User: My starting design is a nanobody against an Hsp20/alpha crystallin family protein from a Bryobacteraceae bacterium. How does it sit?

Target: MARDREHLPLIYQTLGEPATELAWRPAADIYRTPDGWLLKFELAGVEPEDVSIHVQGCTLTISGVRRDRLADGELRHYSMEISYSRFHRSIQLPSPIDGGSLDVKFHNGILLVRVKNQQEGK

Nanobody: QVQLQESGGGLVQPGGSLRLSCAASGTIFIALYMGWYRQAPGKERELVASIDHDDKTNYAESVEGRFTISRDNVKNTLYLQMNSLKPEDTAMYYCRDRRGSSWGQGTQVTVSS

Computed backbone of the complex, before any changes:
């Protein structure tokens, strides 16, 4: 299947359909574990210092920014597909997770968030 | 908007110890890079200690060997253990993630002879 969009005509771009910058929405895998959850987020190119995690109720939210650190005044854009923007992704889990503990690892652009339930069920 | 709360400050004699705590009220907040800062009267805020997600730590030269930053993943709390306190350590102490936009109220540490 070919892609439906080969490129946008210049007229559409200049007519200013509101510049809706597509927010970068990191991909996520969610695993159920015996004592809670493991969430895995793809954050290629994100510095660890630019990542935060917020948990309230049943919702785990990651947020931060991916910065383009290649700052060279001699570069001209030719073809740009990588989004360098703020990100904010919320995951709704089926039960409350704000009463337990979190363990966080970040390696090779992968954020792992291990959520352990407060009392492992009983 | 997450609100971090500092606690554990107080009045102590030189050579004494205090442990400061920092946690979000009513929610869990974890930044992969966290720091303790201090501001003495009439001076700029300065970084005292930091910890990253790999538990790598950095300390200001003036506190190295005396202060220890740590975190507890069960309580979701950031700590600063301060030993061998000196009058020069007297300041308001704050915790903050690297990208935080505002300072909390802080916790006062006073070391007096």
């Amino acid at each position: 299947m070919a892609r439906d969009r080969e490129h946008l005509p210049l007229i559409y771009q200049t007519l200013g359909e509101p510049a809706t910058e597509l927010a970068w929405r990191p991909a996520a895998d969610i695993y159920r574990t015996p004592d809670g959850w493991l969430l895995k987020f793809e954050l290629a190119g994100v510095e660890p210092e630019d990542v935060s995690i917020h948990v309230q109720g049943c919702t785990l939210t990651i947020s931060g920014v991916r910065r383009d650190r290649l700052a060279d005044g001699e570069l001209r854009h030719y073809s740009m597909e990588i989004s360098y923007s703020r990100f904010h992704r919320s995951i709704q889990l089926p039960s409350p997770i704000d009463g337990g503990s979190l363990d966080v690892k970040f390696h090779n652009g992968i954020l792992l968030v291990r959520v352990k339930n407060q009392q492992e069920g009983k | 908007q997450v609100q971090l709360q500092e606690s554990g400050g107080g009045l102590v004699q030189p050579g004494g110890s205090l442990r400061l705590s920092c946690a979000a009220s009513g929610t869990i907040f974890i930044a992969l890079y966290m720091g303790w800062y201090r501001q003495a009267p009439g001076k700029e805020r300065e970084l005292v200690a930091s910890i990253d997600h790999d538990d790598k730590t950095n300390y200001a030269e003036s506190v190295e060997g005396r202060f220890t930053i740590s975190r507890d993943n069960v309580k979701n709390t950031l700590y600063l253990q301060m030993n061998s306190l000196k009058p020069e350590d007297t300041a308001m102490y704050y915790c903050r993630d690297r990208r935080g936009s505002s300072w909390g109220q802080g916790t006062q540490v006073t070391v007096s002879s």

Expert: Its CDR1 runs along a target strand, with binder Ile28, Ile30 and Leu32 making backbone hydrogen bonds to target Val55, Ile53 and Val51. In CDR2, binder His53 rests against target Pro48 and Phe106, while CDR3 reaches the acidic loop around target Glu49. Numbering is sequential along each chain, with no antibody scheme. All structures and binding effects here are computed, so they are plausible estimates rather than measurements.

User: What do L32I and R99F do together in the binder?

Expert: Leu32 nestles among target Pro48, Val51, Val104, Phe106 and Leu111, while Arg99 only grazes target Glu49 and Asp50. The modelled interaction gets weaker. No reliable pose emerges, and either mutation could be responsible.

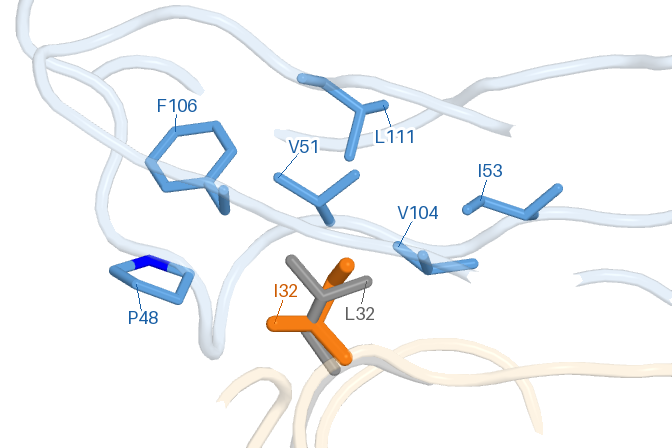
L32I near target Pro48, Val51, Val104 and Phe106, with the old side chain gray, the new one orange and target residues blue. In every panel, a dashed line is a polar contact in that particular model; a bond that most other predictions lack is treated as absent in the text.

User: What about L32R with R98L?

Expert: Leu32 occupies that hydrophobic pocket, and binder Arg98 forms a salt bridge with target Glu49. This variant is far inferior by the score, and its placement is uncertain. Burying a charge and removing a salt bridge could both be costly.

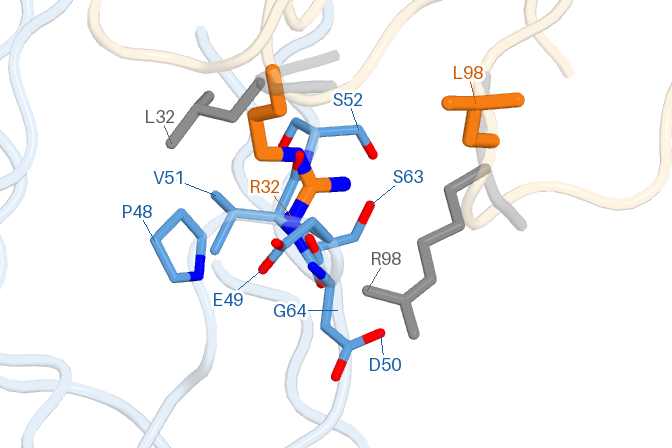
L32R and R98L, laid onto the parent's pose, near target Pro48, Glu49 and Val51.

User: And R99N alone?

Expert: Arg99 hardly reaches the target's acidic loop. With asparagine, the modelled interaction gets stronger, so this becomes the parent sequence. Asn99 lies against target Asp50 and hydrogen bonds to its backbone and to target Arg67, while binder Asp97 gains a hydrogen bond to target Ser52. A short, neutral amide probably suits this patch of mixed charges.

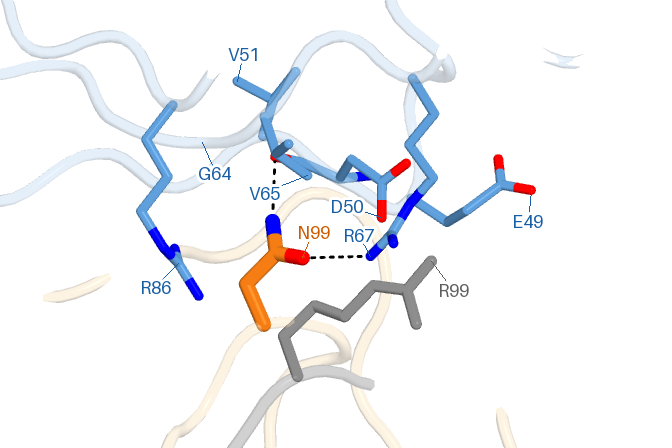
R99N near target Glu49, Asp50 and Arg67.

User: How does F29Y fare?

Expert: Phe29, in CDR1, leans on target Ser52. The score is essentially unchanged, and the parent stays. Tyr29 adds a hydrogen bond to Ser52, but binder Asp97 loses its own to that residue, so the two may cancel.

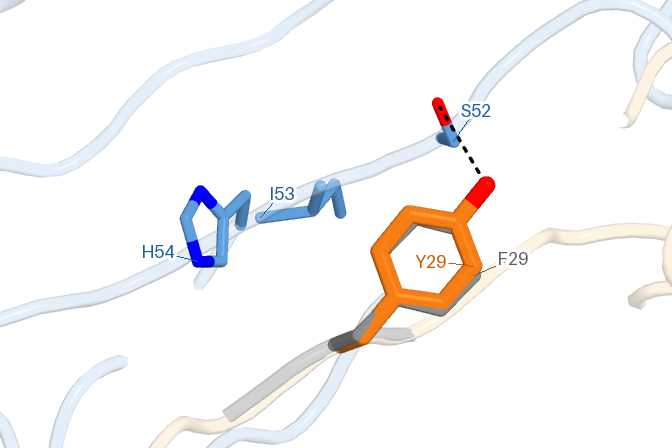
F29Y beside target Ser52, Ile53 and His54.

User: What happens with L32Y?

Expert: Leu32 sits in the pocket lined by target Val51, Val104 and Phe106. The modelled interaction gets much weaker. There is no dependable pose to inspect, but a large ring with a polar tip probably fits that space poorly.

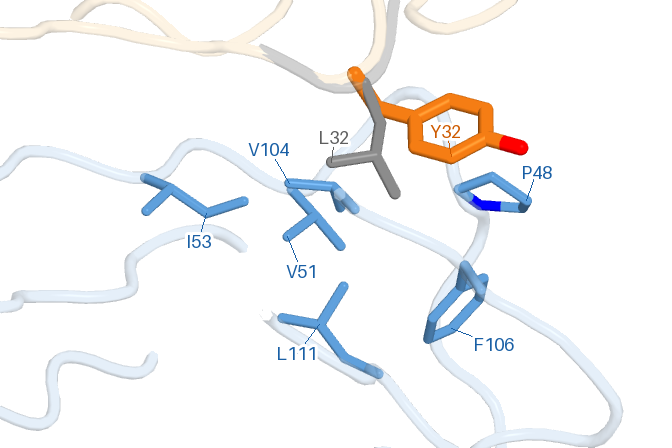
L32Y among target Val51, Val104, Phe106 and Leu111.

User: Suppose A31P is combined with N99D.

Expert: Ala31 brushes target Val51 and Ser52, and Asn99 hydrogen bonds to target Asp50 and Arg67. The pair is far inferior by the score, with no trustworthy pose. Proline might distort CDR1's pairing with the strand, and aspartate might repel Asp50, but their effects cannot be separated.

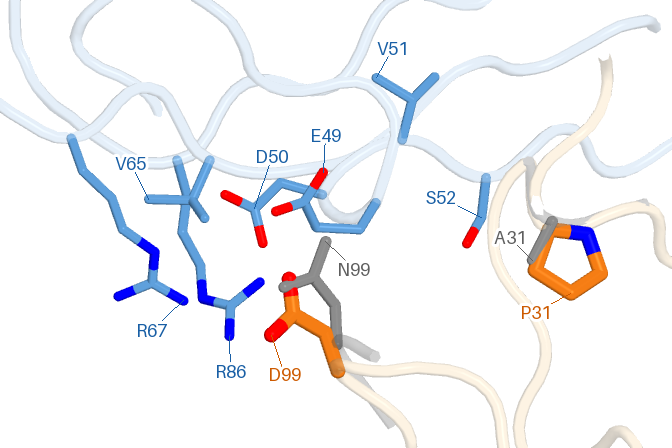
A31P and N99D near target Asp50, Val51, Ser52 and Arg67.

User: What does I28H do?

Expert: Besides its backbone bond, Ile28 presses against target Val55, Asp98 and Leu102. Histidine makes the modelled interaction much weaker and leaves the pose unresolved. A flat, polar ring is presumably a poor match for Val55 and Leu102.

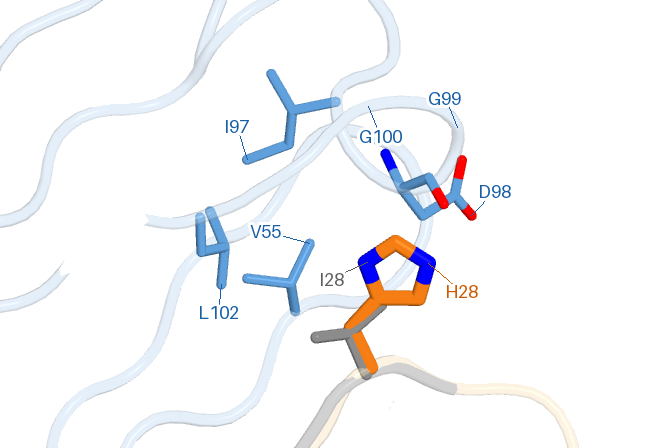
I28H near target Val55, Asp98 and Leu102.

User: And I28L?

Expert: Ile28 touches those same target residues, Val55, Asp98 and Leu102. Its isomer is inferior by the score. Leu28 keeps the backbone bond and its contacts with Val55 and Leu102 but loses Asp98, suggesting that the position of the branch matters.

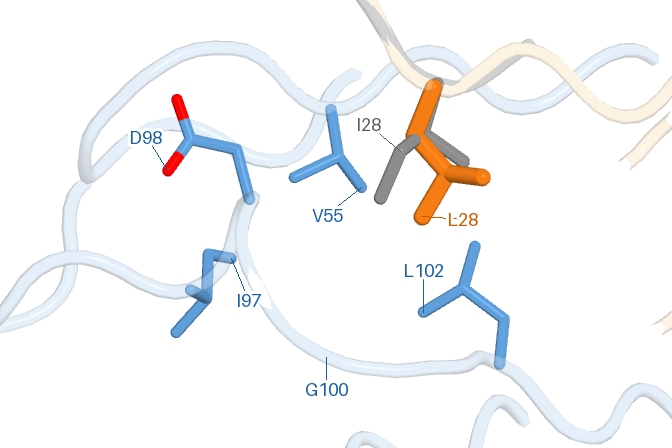
I28L near target Val55, Asp98 and Leu102.

User: How about L32I on its own?

Expert: Leu32 fills the pocket and pairs its backbone with target Val51. The modelled interaction becomes much weaker, and no convincing pose remains. On this parent, the mutation is damaging by itself, perhaps because branching next to the backbone fits the pocket poorly.

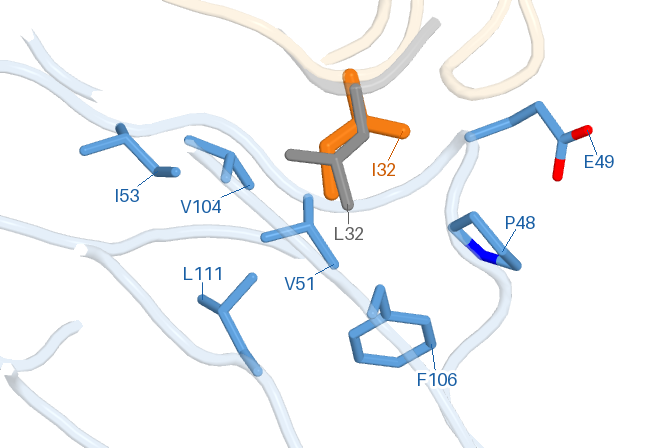
L32I among target Pro48, Val51, Val104 and Phe106.

User: What is the result of I28R?

Expert: Ile28 lies between the target's nonpolar Val55 and Leu102 and its acidic Asp98. Arginine is far inferior by the score. It keeps the backbone bond, touches Asp98 and Leu102 and hydrogen bonds to the backbone of target Gly100, but no longer packs against Val55. The polar gain apparently cannot replace a close hydrophobic fit.

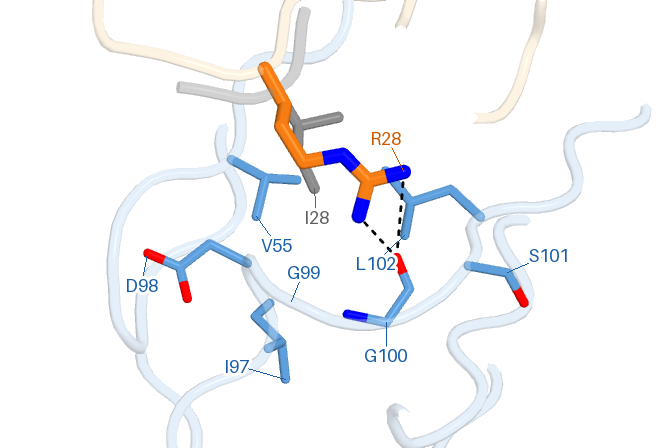
I28R near target Val55, Asp98, Gly100 and Leu102.

User: What about I30V with D97Q?

Expert: Ile30 pairs with target Ile53 and touches target Leu102 and Val104, while Asp97, in CDR3, hydrogen bonds to target Ser52. Together the mutations make the modelled interaction stronger, and both enter the parent sequence. Val30 keeps the pairing and Leu102 but loses Val104, and Gln97 trades Ser52 for hydrogen bonds to the backbone of target Glu49 and Val51. A longer, uncharged side chain may suit the acidic loop, though neither mutation can be credited alone.

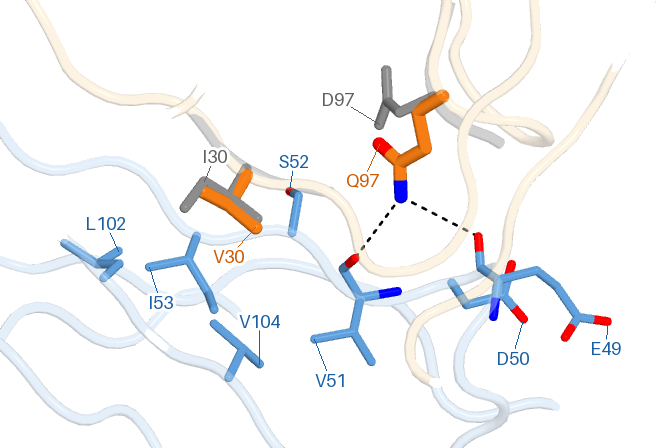
I30V and D97Q near target Glu49, Val51, Ile53 and Leu102.

User: How does F29W compare?

Expert: Phe29 rests on target Ser52. By the score, tryptophan is inferior. It retains Ser52 and also reaches target His54, so the contacts do not explain the loss.

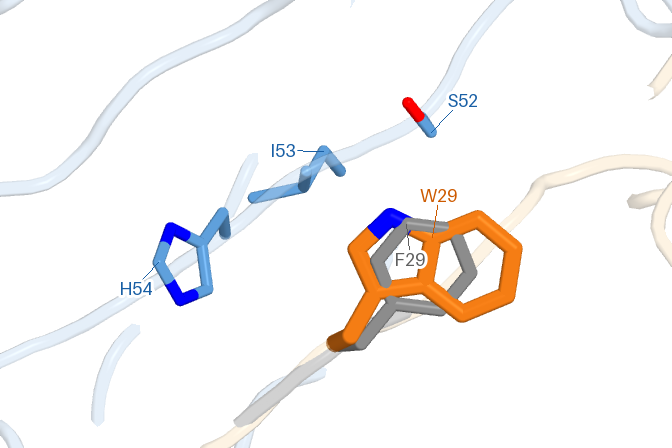
F29W beside target Ser52 and His54.

User: And I28V?

Expert: Ile28 spans target Val55, Asp98 and Leu102. With valine, the modelled interaction gets much weaker. Val28 keeps the backbone bond but touches only Val55, although binder Thr27 gains a hydrogen bond to that residue's backbone. Valine seems too short to fill the site.

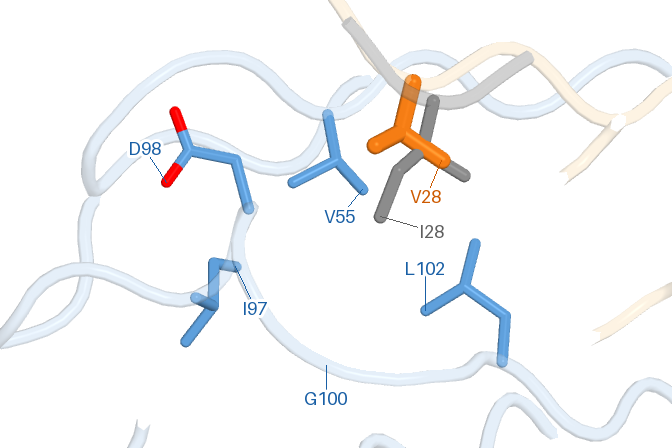
I28V near target Val55, Asp98 and Leu102.

User: What does I28L do on the current parent?

Expert: Ile28 still contacts target Val55, Asp98 and Leu102. Here leucine is far inferior by the score. It holds the backbone bond, Val55 and Asp98 but loses Leu102. On both parents leucine gives up part of the site, which points to a mismatch of shape.

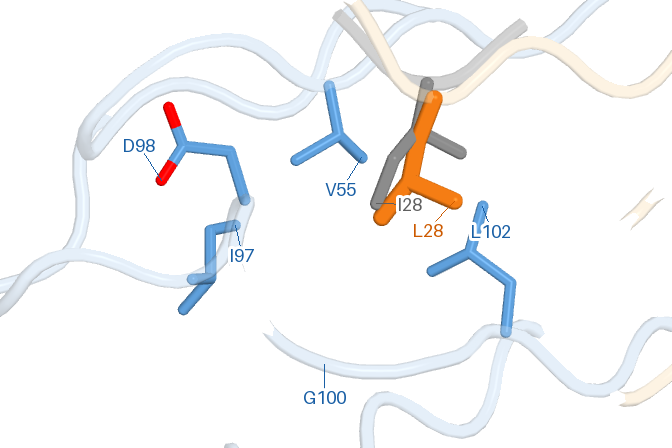
I28L beside target Val55, Asp98 and Leu102.

User: What about Y33V?

Expert: Tyr33, in CDR1, lies against target Glu49. This variant is superior by the score and becomes the parent sequence. Val33 touches target Pro48 as well as Glu49, so a compact side chain may let the loop settle closer.

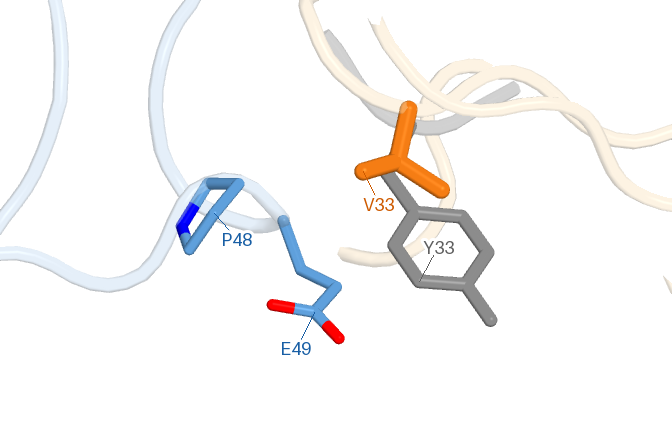
Y33V beside target Pro48 and Glu49.

User: How does I28F turn out?

Expert: Ile28 is wedged against target Val55, Asp98 and Leu102. The modelled interaction is much weaker with phenylalanine. The ring keeps Val55 and Leu102, and the backbone bond survives, but it touches target Ser101 in place of Asp98. Being hydrophobic is apparently insufficient without the matching shape.

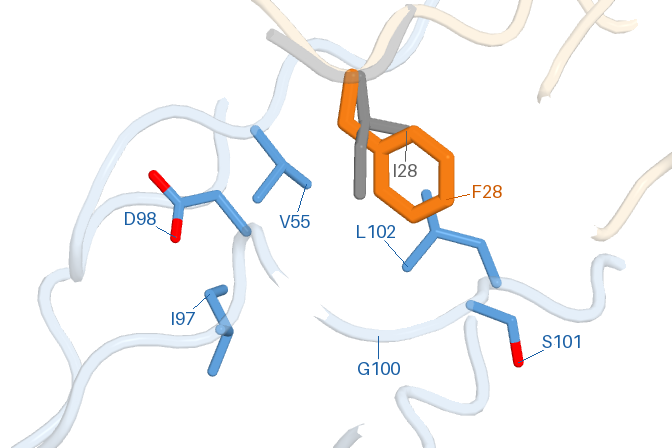
I28F near target Val55, Asp98, Ser101 and Leu102.

User: And I28Q together with F29I?

Expert: Ile28 sits by target Val55 and Leu102, and Phe29 covers target Ser52. The combination is far inferior by the score, and its pose is unreliable. Losing isoleucine is a likely cause, given the other mutations at position 28, but F29I may contribute.

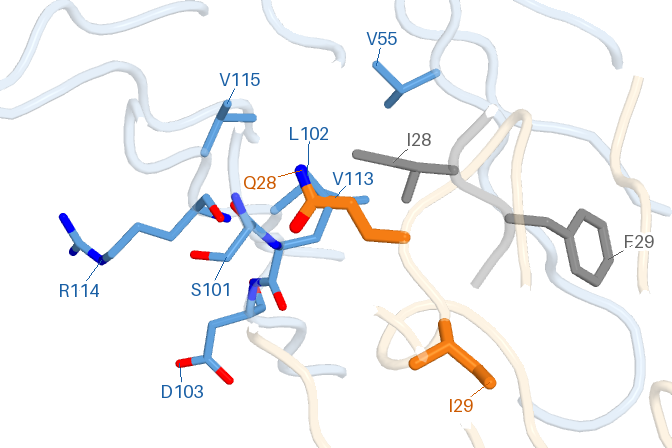
I28Q and F29I, laid onto the parent's pose, near target Val55, Ser101 and Leu102.

User: What does H53R do in CDR2?

Expert: In this parent, binder His53 rests on target Phe106 and hydrogen bonds to its backbone. Arginine makes the modelled interaction weaker. It touches target Val104 instead and loses both interactions with Phe106, which the compact ring probably supplies more easily.

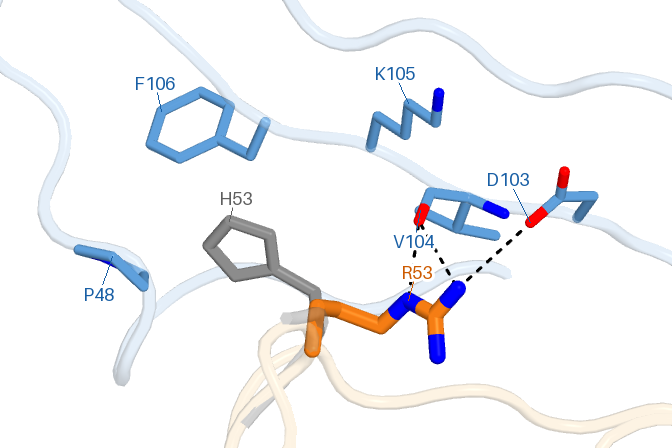
H53R near target Val104, Lys105 and Phe106.

User: What about F29K with N99R?

Expert: Phe29 contacts target Ser52, while Asn99 now lies against target Glu49 and Asp50 and hydrogen bonds to Asp50. The modelled interaction gets much weaker, so the parent stays. Lys29 only skims target Ile53 and His54, and binder Thr27 loses its hydrogen bond to His54, although binder Ala31 now touches target Ser52. Arg99 forms salt bridges with target Glu47 and Asp50 but approaches target Arg67 and Arg69. Repulsion, loosened CDR1 contacts or both may outweigh those bridges.

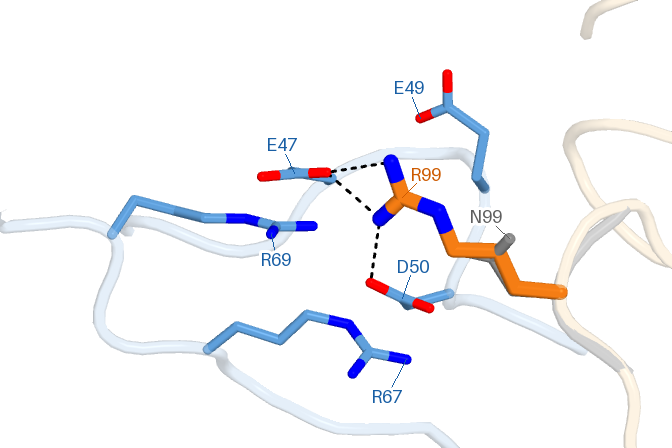
N99R near target Glu47, Asp50, Arg67 and Arg69.

User: Which design is best overall?

Expert: The one carrying I30V, Y33V, D97Q and R99N. It is far superior to the starting design by the score, and its interface is predicted with confidence.

Final sequence: QVQLQESGGGLVQPGGSLRLSCAASGTIFVALVMGWYRQAPGKERELVASIDHDDKTNYAESVEGRFTISRDNVKNTLYLQMNSLKPEDTAMYYCRQRNGSSWGQGTQVTVSS

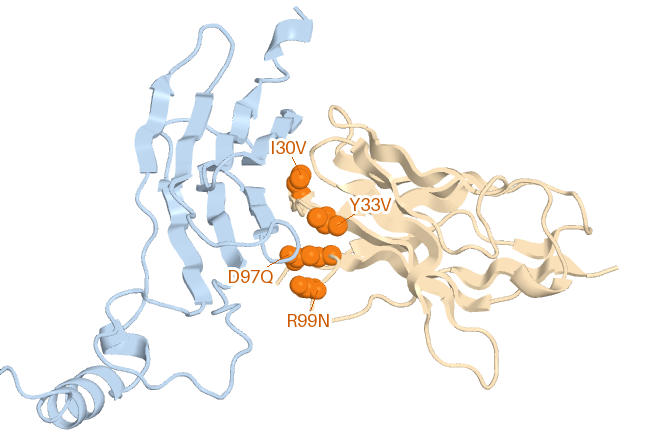
The final complex, with the target pale blue, the binder pale orange and side chains that differ from the start as orange spheres.

User: So what does this target want from a binder?

Expert: The predictions favor a CDR1 whose backbone pairs with target Val51, Ile53 and Val55, anchored by two closely fitted aliphatic side chains. Binder position 28 wants isoleucine against target Val55, Asp98 and Leu102, and position 32 wants leucine in the pocket of target Pro48, Val51, Val104, Phe106 and Leu111. Every replacement tried at either position lowers predicted binding, even an isomer.

Around these anchors, the predictions favor phenylalanine or tyrosine at binder position 29, compact valine at 33 and histidine at 53 against target Phe106. Facing the target's acidic loop, they favor neutral amides that can hydrogen bond: Asn99, and Gln97, whose support comes only in combination with Val30.

They argue against rings or charges at the anchors, tryptophan at 29 and arginine at 53. Charged residues at 99 also look unpromising, though partly on evidence from paired mutations. An added contact or salt bridge does not by itself mean stronger predicted binding.